# Antibody mutations against ribonuclease P protein component

The target was the ribonuclease P protein component of a Bacteroidales bacterium: MYKFPKSERLCSKIEIAKLFSSKDGFLNYPLSVKFHVNESQSPKVKLVIVSPKKYQRLSISRNRIKRLIREAYRLNSQEIKDFSSGNKINIYFAFSFVSQQMVEFDKINIVVSKSLTRIINELKQRIENNNQIDK

The starting antibody Fv had heavy (HC) and light (LC) chains, each numbered sequentially: VH: QVQLLQSGAELVRPGASVTLSCKASGYNFEKGPIHWVKQTPVRGLDWIGAFNIKRNTQASNQKVKGRAILTADKSSSTAYMELRSLTSEDSAVYYCTRLHNFFFEGVWGTGTTVTVSS VL: DVLMTQTPLSLPVSLGGQASISCRSSQSLLDSNGNNLLEWYLQKPGQSPKLLIYKADNLDSGVPDRFSGSGSGTDFTLKISRVETEDLGVYYCFQSHESTRTFGGGTKLEIK

Predicted starting complex, target first:
């Protein structure tokens, strides 16, 4: 139940490269967020978590922050999964931790929740714009 | 697999009307507009119009305004173009398409040949 | 309407050679987000048109990287390095910046 399933992990080198070259993203300090979508009959939500050595030099610290982000995602992921399913789109995204200071779970949880909500709201707006035929 | 399947060839007389169909499969038909494109050897591709299925509204090229009526039937996932008051200049291949966007890959129909002949 | 002018109308090329196709619009195709609403299509003989490039310089899925797009505003270029037989056909630029969409007149790519 507390596992981050492999089916929700973004593992393809090609897809990860597409994601980080994407112009779709934002900063919700201490997270840098990138996202990418495409059409699917079997939609999936997949996440990659990055903790660069530039910001956290100890491997213990990087592993801790990745665990905190995974747990926050698990607790807050239902709405974006429902959105993906209801719209038949894959949603791929990355959380990159870009702080030299460690943060506690409560802060991570708020930032992850707000970041997921922001992705959903941006996608909703683009769905409305896509249906317009007048410019 | 996402597909747009178009109706068969039409042979019509000047002054008549023709209705072309475009059946969508493999995606949620309401999630994007259907566009119609005319092709002739001389002019190449020429955009005719689009139909917003969710809002039930159309936009059209000024050249066919009033002659091209775009509709859709949600229950059959089929888009329609009625082209009225045909002339020989309407002889063409007509495509329906779901254009590429942020969410969806583009899909083109197979085309319908309309021949307007006395 | 936005006039889309393609040059050349016919482009003979040797297999393995380079091709360059120009598209000029009568007004800017930049939107308020900084995107150029310009696409490139290829129509091979006997087939429906197929998208190659969107937003001026983004390759569509499955399009080989020997295709590239460039330009901004009113001037756009499609380039093909090392032309192959599967690249032959008619290339169209397309704008969706205005409500009335328009295509360029087309460029026929053919073997010398």
């Amino acid at each position: 139940m507390y596992k981050f399933p492999k089916s929700e992990r973004l593992c393809s080198k090609i897809e990860i490269a597409k994601l980080f070259s994407s112009k779709d993203g934002f900063l919700n300090y201490p997270l840098s967020v990138k996202f990418h979508v495409n059409e699917s009959q079997s939609p999936k939500v997949k996440l990659v978590i990055v903790s660069p050595k530039k910001y956290q030099r100890l491997s213990i610290s990087r592993n801790r922050i990745k665990r905190l982000i995974r747990e926050a995602y698990r607790l807050n992921s239902q709405e974006i999964k429902d959105f993906s399913s209801g719209n038949k789109i894959n949603i791929y995204f990355a959380f990159s931790f870009v702080s030299q200071q460690m943060v506690e779970f409560d802060k991570i949880n708020i930032v992850v929740s707000k970041s997921l909500t922001r992705i959903i709201n941006e996608l909703k707006q683009r769905i409305e714009n896509n249906n317009q035929i007048d410019k | 697999q996402v597909q747009l399947l178009q109706s068969g060839a039409e042979l019509v007389r000047p002054g008549a009307s023709v209705t072309l169909s475009c059946k969508a499969s493999g995606y949620n038909f309401e999630k994007g507009p259907i566009h119609w494109v005319k092709q002739t050897p001389v002019r190449g591709l020429d955009w005719i119009g689009a139909f917003n299925i969710k809002r039930n509204t159309q936009a059209s090229n000024q050249k066919v305004k009033g002659r091209a009526i775009l509709t859709a039937d949600k229950s059959s996932s089929t888009a329609y173009m009625e082209l009225r008051s045909l002339t020989s200049e309407d002889s063409a291949v007509y495509y329906c398409t779901r254009l590429h966007n942020f969410f969806f890959e583009g899909v083109w129909g197979t085309g319908t040949t309309v021949t307007v002949s006395s | 309407d936005v006039l889309m002018t393609q040059t050349p109308l016919s482009l003979p090329v040797s297999l393995g050679g380079q091709a360059s196709i120009s598209c000029r619009s009568s007004q800017s195709l930049l939107d308020s987000n900084g995107n150029n609403l310009l696409e490139w299509y290829l129509q091979k003989p006997g087939q429906s048109p197929k998208l190659l490039i969107y937003k001026a310089d983004n390759l569509d899925s499955g399009v080989p990287d020997r295709f590239s797009g460039s330009g901004s505003g009113t001037d756009f270029t499609l380039k093909i390095s090392r032309v192959e037989t599967e690249d032959l056909g008619v290339y169209y630029c397309f704008q969706s910046h205005e409500s009335t969409r328009t295509f360029g007149g087309g460029t026929k790519l053919e073997i010398k």

All structures and binding effects described here were computed, not measured.

## LC R101Q

Computed binding went down with LC R101Q. In CDR-L3, the arginine had hydrogen-bonded to the backbone of target Ile133, despite lying near the like charge of target Lys135. Glutamine found no lasting partner, and the backbone bonds of HC Gly32 and LC Ser96 to the target also disappeared. The arginine's anchoring apparently outweighed any repulsion, and the starting design remained the template.

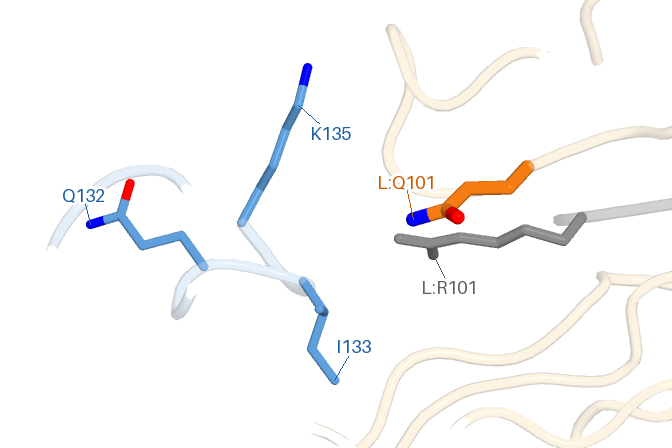
LC R101Q is shown with Gln132, Ile133 and Lys135 of the target (old side chain gray, new one orange, target residues blue). These views use one predicted model apiece and draw its polar contacts as dashes; some don't hold up in repeat predictions, and the text doesn't count them.

## HC F103I

HC F103I left predicted binding essentially unchanged. This CDR-H3 phenylalanine had rested on a largely hydrophobic target patch formed by Val37, Ile89, Leu123, Arg126 and Ile127. Isoleucine lost Ile89 and a backbone bond to target Glu39, but neighboring HC Phe104 picked up Ile89 and Ile127, perhaps compensating. The mutation was not retained.

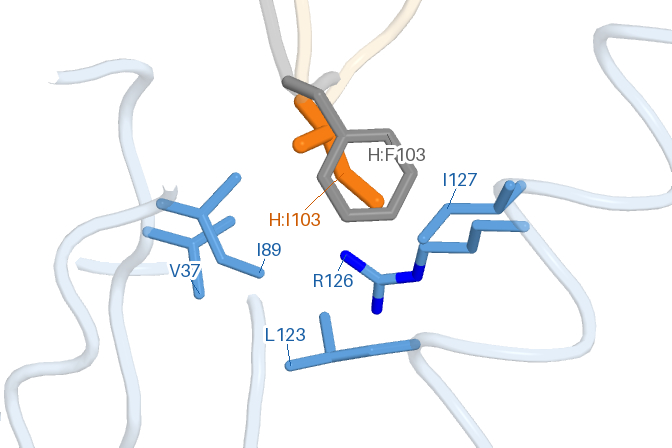
HC F103I is shown against target Val37, Ile89, Leu123, Arg126 and Ile127.

## HC G32S, R55K and N101S

The mutant combining HC G32S, R55K and N101S came out ahead in the prediction and became the template. In CDR-H2, Lys55 formed a salt bridge with target Glu128, whereas arginine had made no stable contact. HC Ser32 preserved the backbone bond to target Asn131, and HC Ser101 still hydrogen-bonded to target Asn130, with less packing. HC Asn28 and Glu30 gained hydrogen bonds to target Gly86 and Asn131, respectively. The new charge pair was a plausible contributor, but no mutation was tested alone.

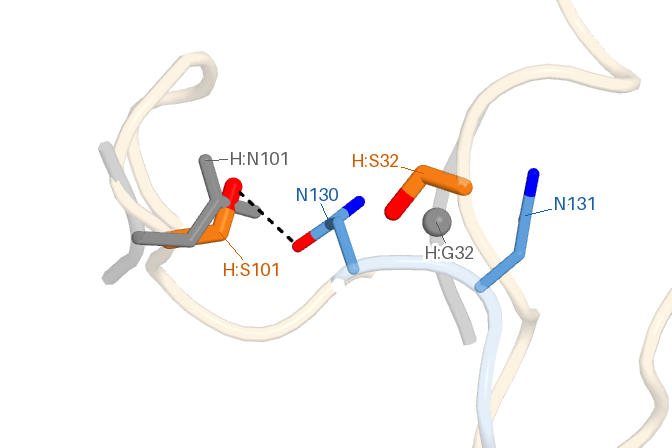
HC G32S and N101S appear beside target Asn130 and Asn131.

## HC Y27D and N28Y with LC R101L

Predicted binding was sharply reduced by HC Y27D and N28Y together with LC R101L. In the template, HC Tyr27 had grazed target Glu39 and Lys88, while HC Asn28 and LC Arg101 had bonded to the target backbone at Gly86 and Ile133. The mutant could not be placed reliably on the target, so its contacts were unknown. Loss of those hydrogen bonds was only a possible explanation.

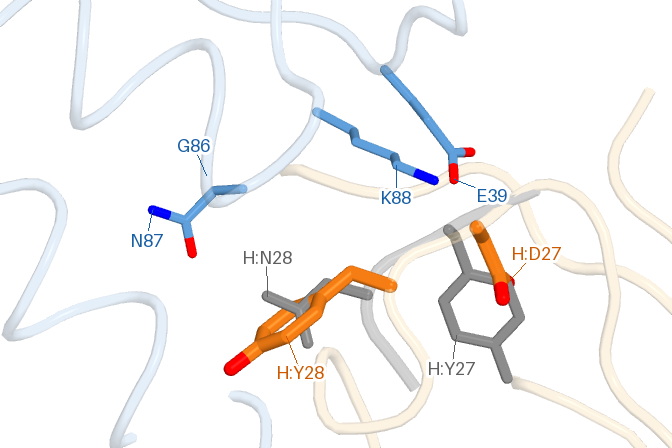
HC N28Y and Y27D are laid onto the earlier design's pose, near target Glu39, Gly86, Asn87 and Lys88.

## HC S32Y with LC S99P

The calculation disfavored the pairing of HC S32Y and LC S99P. Tyrosine only skimmed the target, losing serine's backbone bond to target Asn131, and neighboring CDR-H1 residues lost hydrogen bonds too. Proline lay against target Asp134 and Lys135 but, lacking a hydrogen-bond donor, could not reproduce serine's bond to the Lys135 backbone. Either change could have been responsible, and both were dropped.

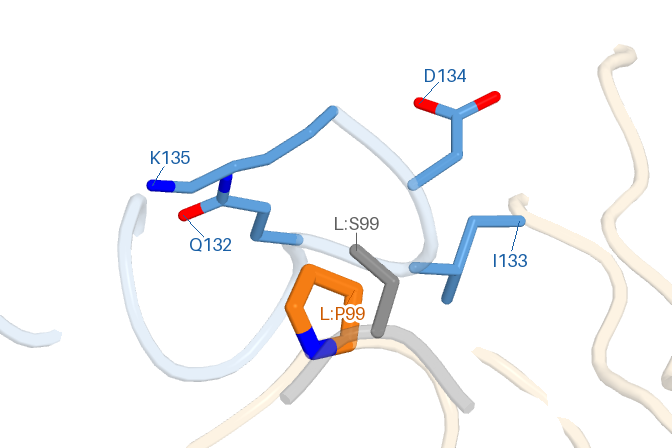
LC S99P is shown along target Gln132 to Lys135, with the old binder laid onto the new pose.

## HC N52S

With HC N52S, computed binding went up. The CDR-H2 asparagine had bonded to the backbone of target Asn131; serine bonded to that residue's side chain and stayed against target Ile133. HC Ser32 and Pro33 gained contacts with target Asn130, and HC Lys54 with Asn131, although CDR-H1 gave up backbone bonds. The shorter side chain may have let the loops settle more comfortably around these asparagines. This mutant became the template.

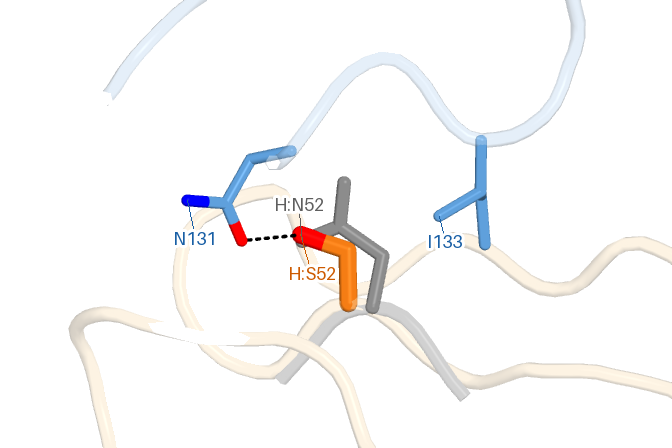
HC N52S is drawn with target Asn131 and Ile133.

## HC P33A

HC P33A came out behind in the prediction and was discarded. The proline ring in CDR-H1 had fitted against target Asn130, Asn131 and Ile133, which alanine scarcely reached. Adjacent HC Ser32 also lost its bond to Asn130. Proline probably supplied both a packing surface and a useful restraint on the loop.

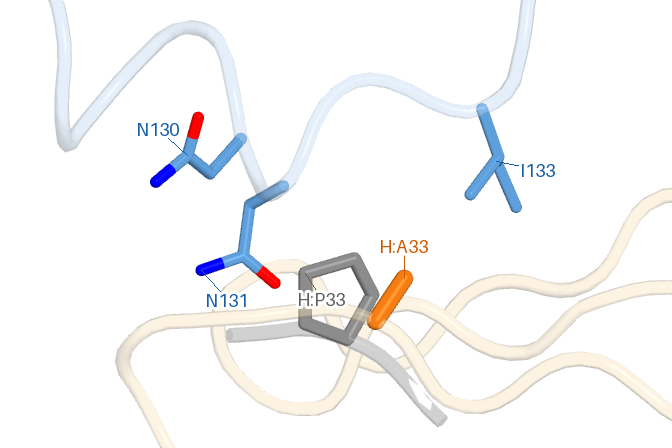
HC P33A appears with target Asn130, Asn131 and Ile133.

## HC Y27N, P33L and T57D

Computed binding went down steeply for HC Y27N, P33L and T57D. HC Asn27 gained packing against target Gln41 and Lys88, but HC Leu33 made only glancing contact where proline had fitted closely. HC Asp57 pressed against target Ile133, which lost its contact with HC Ala50. Poor shape matching and a charge beside a hydrophobic side chain were both plausible costs. The template was kept.

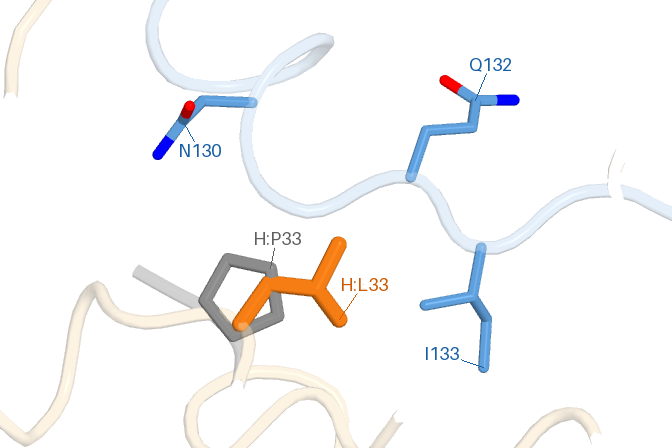
HC P33L is shown near target Asn130, Gln132 and Ile133, with the old binder laid onto the new pose.

## HC A50E and F103I

Combining HC A50E with F103I reduced predicted binding, and neither was adopted. HC Glu50 still touched target Ile133, as alanine had, but HC Pro33 and Ala59 lost their hold on it, and HC Ser52 lost its bond to target Asn131. HC Ile103 retained only Ile127 of the target's hydrophobic patch. The larger, charged glutamate may have disrupted the nonpolar seat for Ile133.

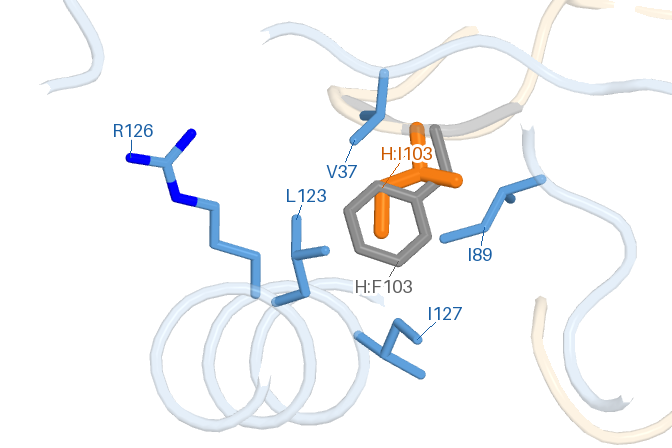
HC F103I is drawn with target Val37, Ile89, Leu123, Arg126 and Ile127.

## HC F103I on the Ser52 template

Alone on this template, HC F103I made no appreciable difference to computed binding and was not kept. Isoleucine gave up target Val37 and Arg126 but held Ile89, Leu123 and Ile127. The preceding loss therefore seemed to stem from A50E, by itself or in combination.

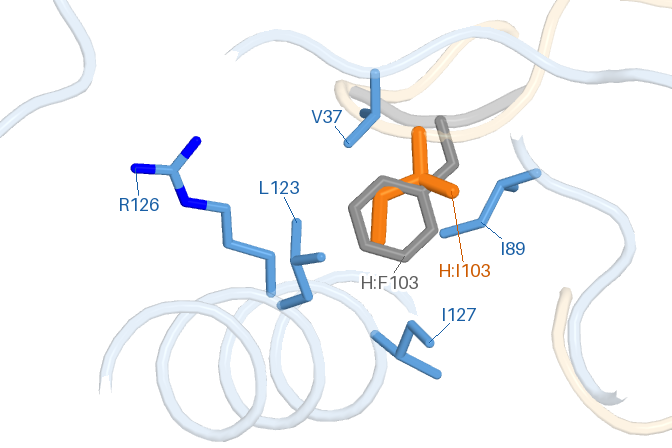
HC F103I faces target Val37, Ile89, Leu123, Arg126 and Ile127.

## HC F102Y

The HC F102Y mutant was roughly level with the template in the prediction. Tyrosine preserved this CDR-H3 ring's packing against target Asp24, Val37, Leu123 and Arg126, and added hydrogen bonds to Asp24 and Arg126. Elsewhere, HC Lys54 lost a salt bridge to target Glu128, and HC Ser52 its contact with target Ile133. Those losses, or the cost of stripping water from the hydroxyl, may have offset the new bonds. Phenylalanine stayed.

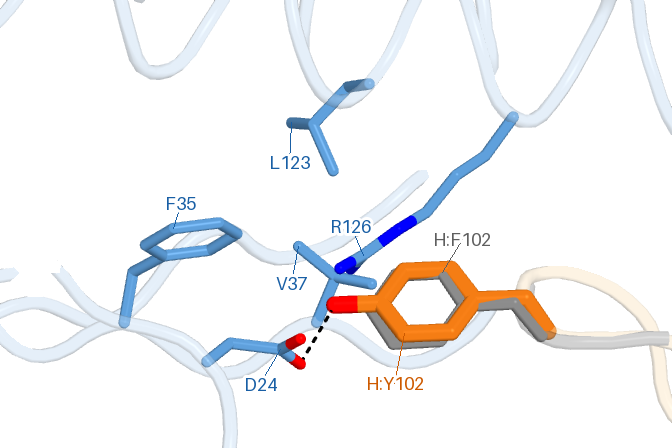
HC F102Y is shown among target Asp24, Phe35, Val37, Leu123 and Arg126.

## HC S32K, F51T and F103Y

Together, HC S32K, F51T and F103Y were disfavored by the calculation and set aside. HC Lys32 lacked serine's bond to target Asn130, and HC Thr51 lost a marginal contact with target Ile133. HC Tyr103 reached target Glu39 but left Leu123 and Arg126. The bond from HC Ser52 to target Asn131 also vanished, suggesting a disturbed polar network that could not be traced to one mutation.

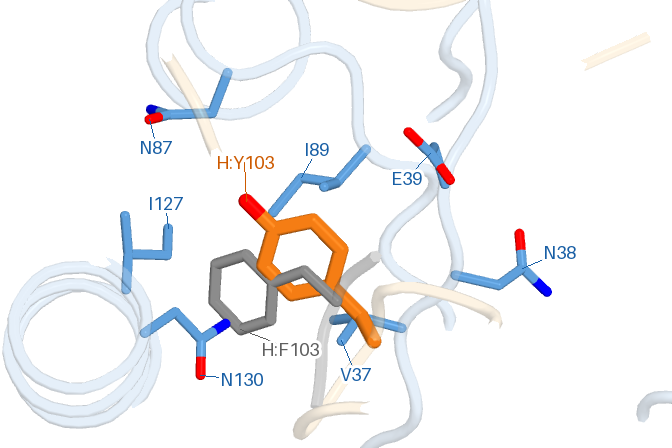
HC F103Y appears with target residues including Val37, Glu39, Ile89 and Ile127.

## HC G26Y, S32G and F103L

Predicted binding held about steady with HC G26Y, S32G and F103L, so the template stood. HC positions 26 and 32 lost their hydrogen bonds to target Gln41 and Asn130, and HC Leu103 kept only target Ile89. In exchange, HC Tyr27 settled against target Ser40 and Gln41, and HC Asn28 bonded to the backbone of target Lys88. The contacts did not clearly explain why the losses cost so little.

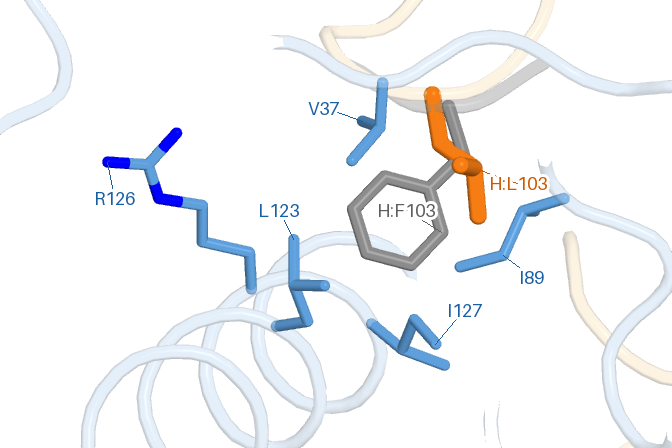
HC F103L is shown beside target Val37, Ile89, Leu123, Arg126 and Ile127.

## HC F102L and F103L

Predicted binding was improved by HC F102L and F103L, and both were adopted. The leucines covered less than the rings had: HC Leu102 touched only target Arg126, and HC Leu103 met Leu123, Arg126 and Ile127. However, HC Ser101 now nestled against target Asn130 and HC Phe104 against target Ile89, while the HC Glu105 backbone bonded to target Glu39. Smaller side chains may have allowed CDR-H3 as a whole to fit better.

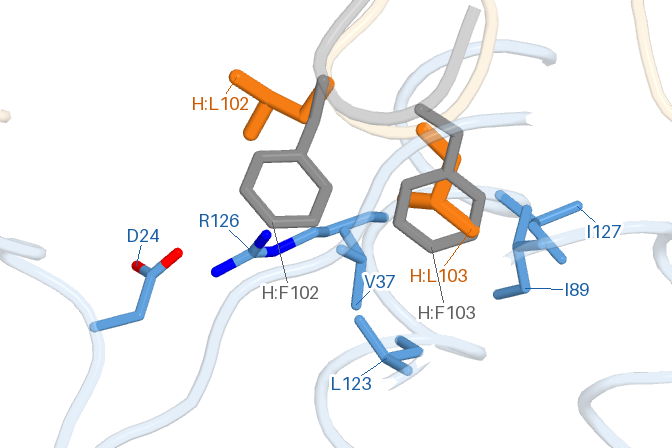
HC F102L and F103L are drawn with target Asp24, Val37, Ile89, Leu123, Arg126 and Ile127.

## What the predictions favored

The best design carried HC G32S, N52S, R55K, N101S, F102L and F103L, and came out far ahead of the start in the prediction: VH: QVQLLQSGAELVRPGASVTLSCKASGYNFEKSPIHWVKQTPVRGLDWIGAFSIKKNTQASNQKVKGRAILTADKSSSTAYMELRSLTSEDSAVYYCTRLHSLLFEGVWGTGTTVTVSS VL: DVLMTQTPLSLPVSLGGQASISCRSSQSLLDSNGNNLLEWYLQKPGQSPKLLIYKADNLDSGVPDRFSGSGSGTDFTLKISRVETEDLGVYYCFQSHESTRTFGGGTKLEIK

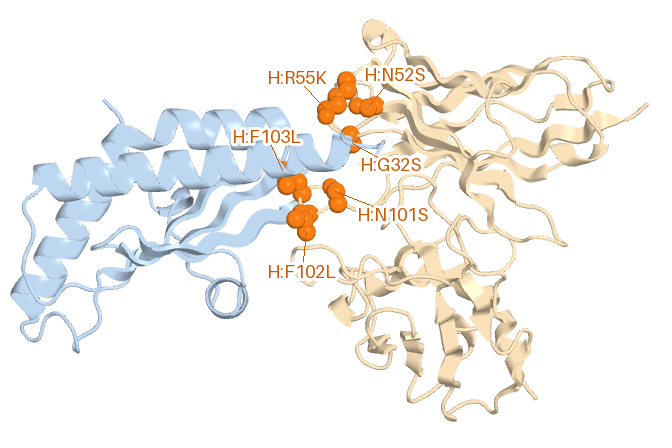
The final complex is shown with the target pale blue, the binder pale orange and side chains differing from the start as orange spheres.

Much of this confidently modelled interface gripped the target from Glu128 to Lys135. Around target Asn130 and Asn131, the predictions favored compact residues, most clearly serine at HC 52 and proline at HC 33. Target Ile133 rested against that proline and the alanines at HC 50 and 59, with its backbone held by LC Arg101. HC Lys55 and Arg98 supplied positive partners for target Glu128 and Glu39.

On the target's hydrophobic patch, the predictions favored nonpolar side chains at HC 102 to 104. Aromatic rings were unnecessary at 102 and 103, where paired leucines did best, and extra hydrogen bonds from 102 brought no net gain.

The calculations argued against replacing HC Pro33 or LC Arg101. Less firmly, because the evidence came from combined mutations, they also disfavored bulky residues at HC 32, small polar replacements for HC Tyr27, and acidic side chains beside target Ile133.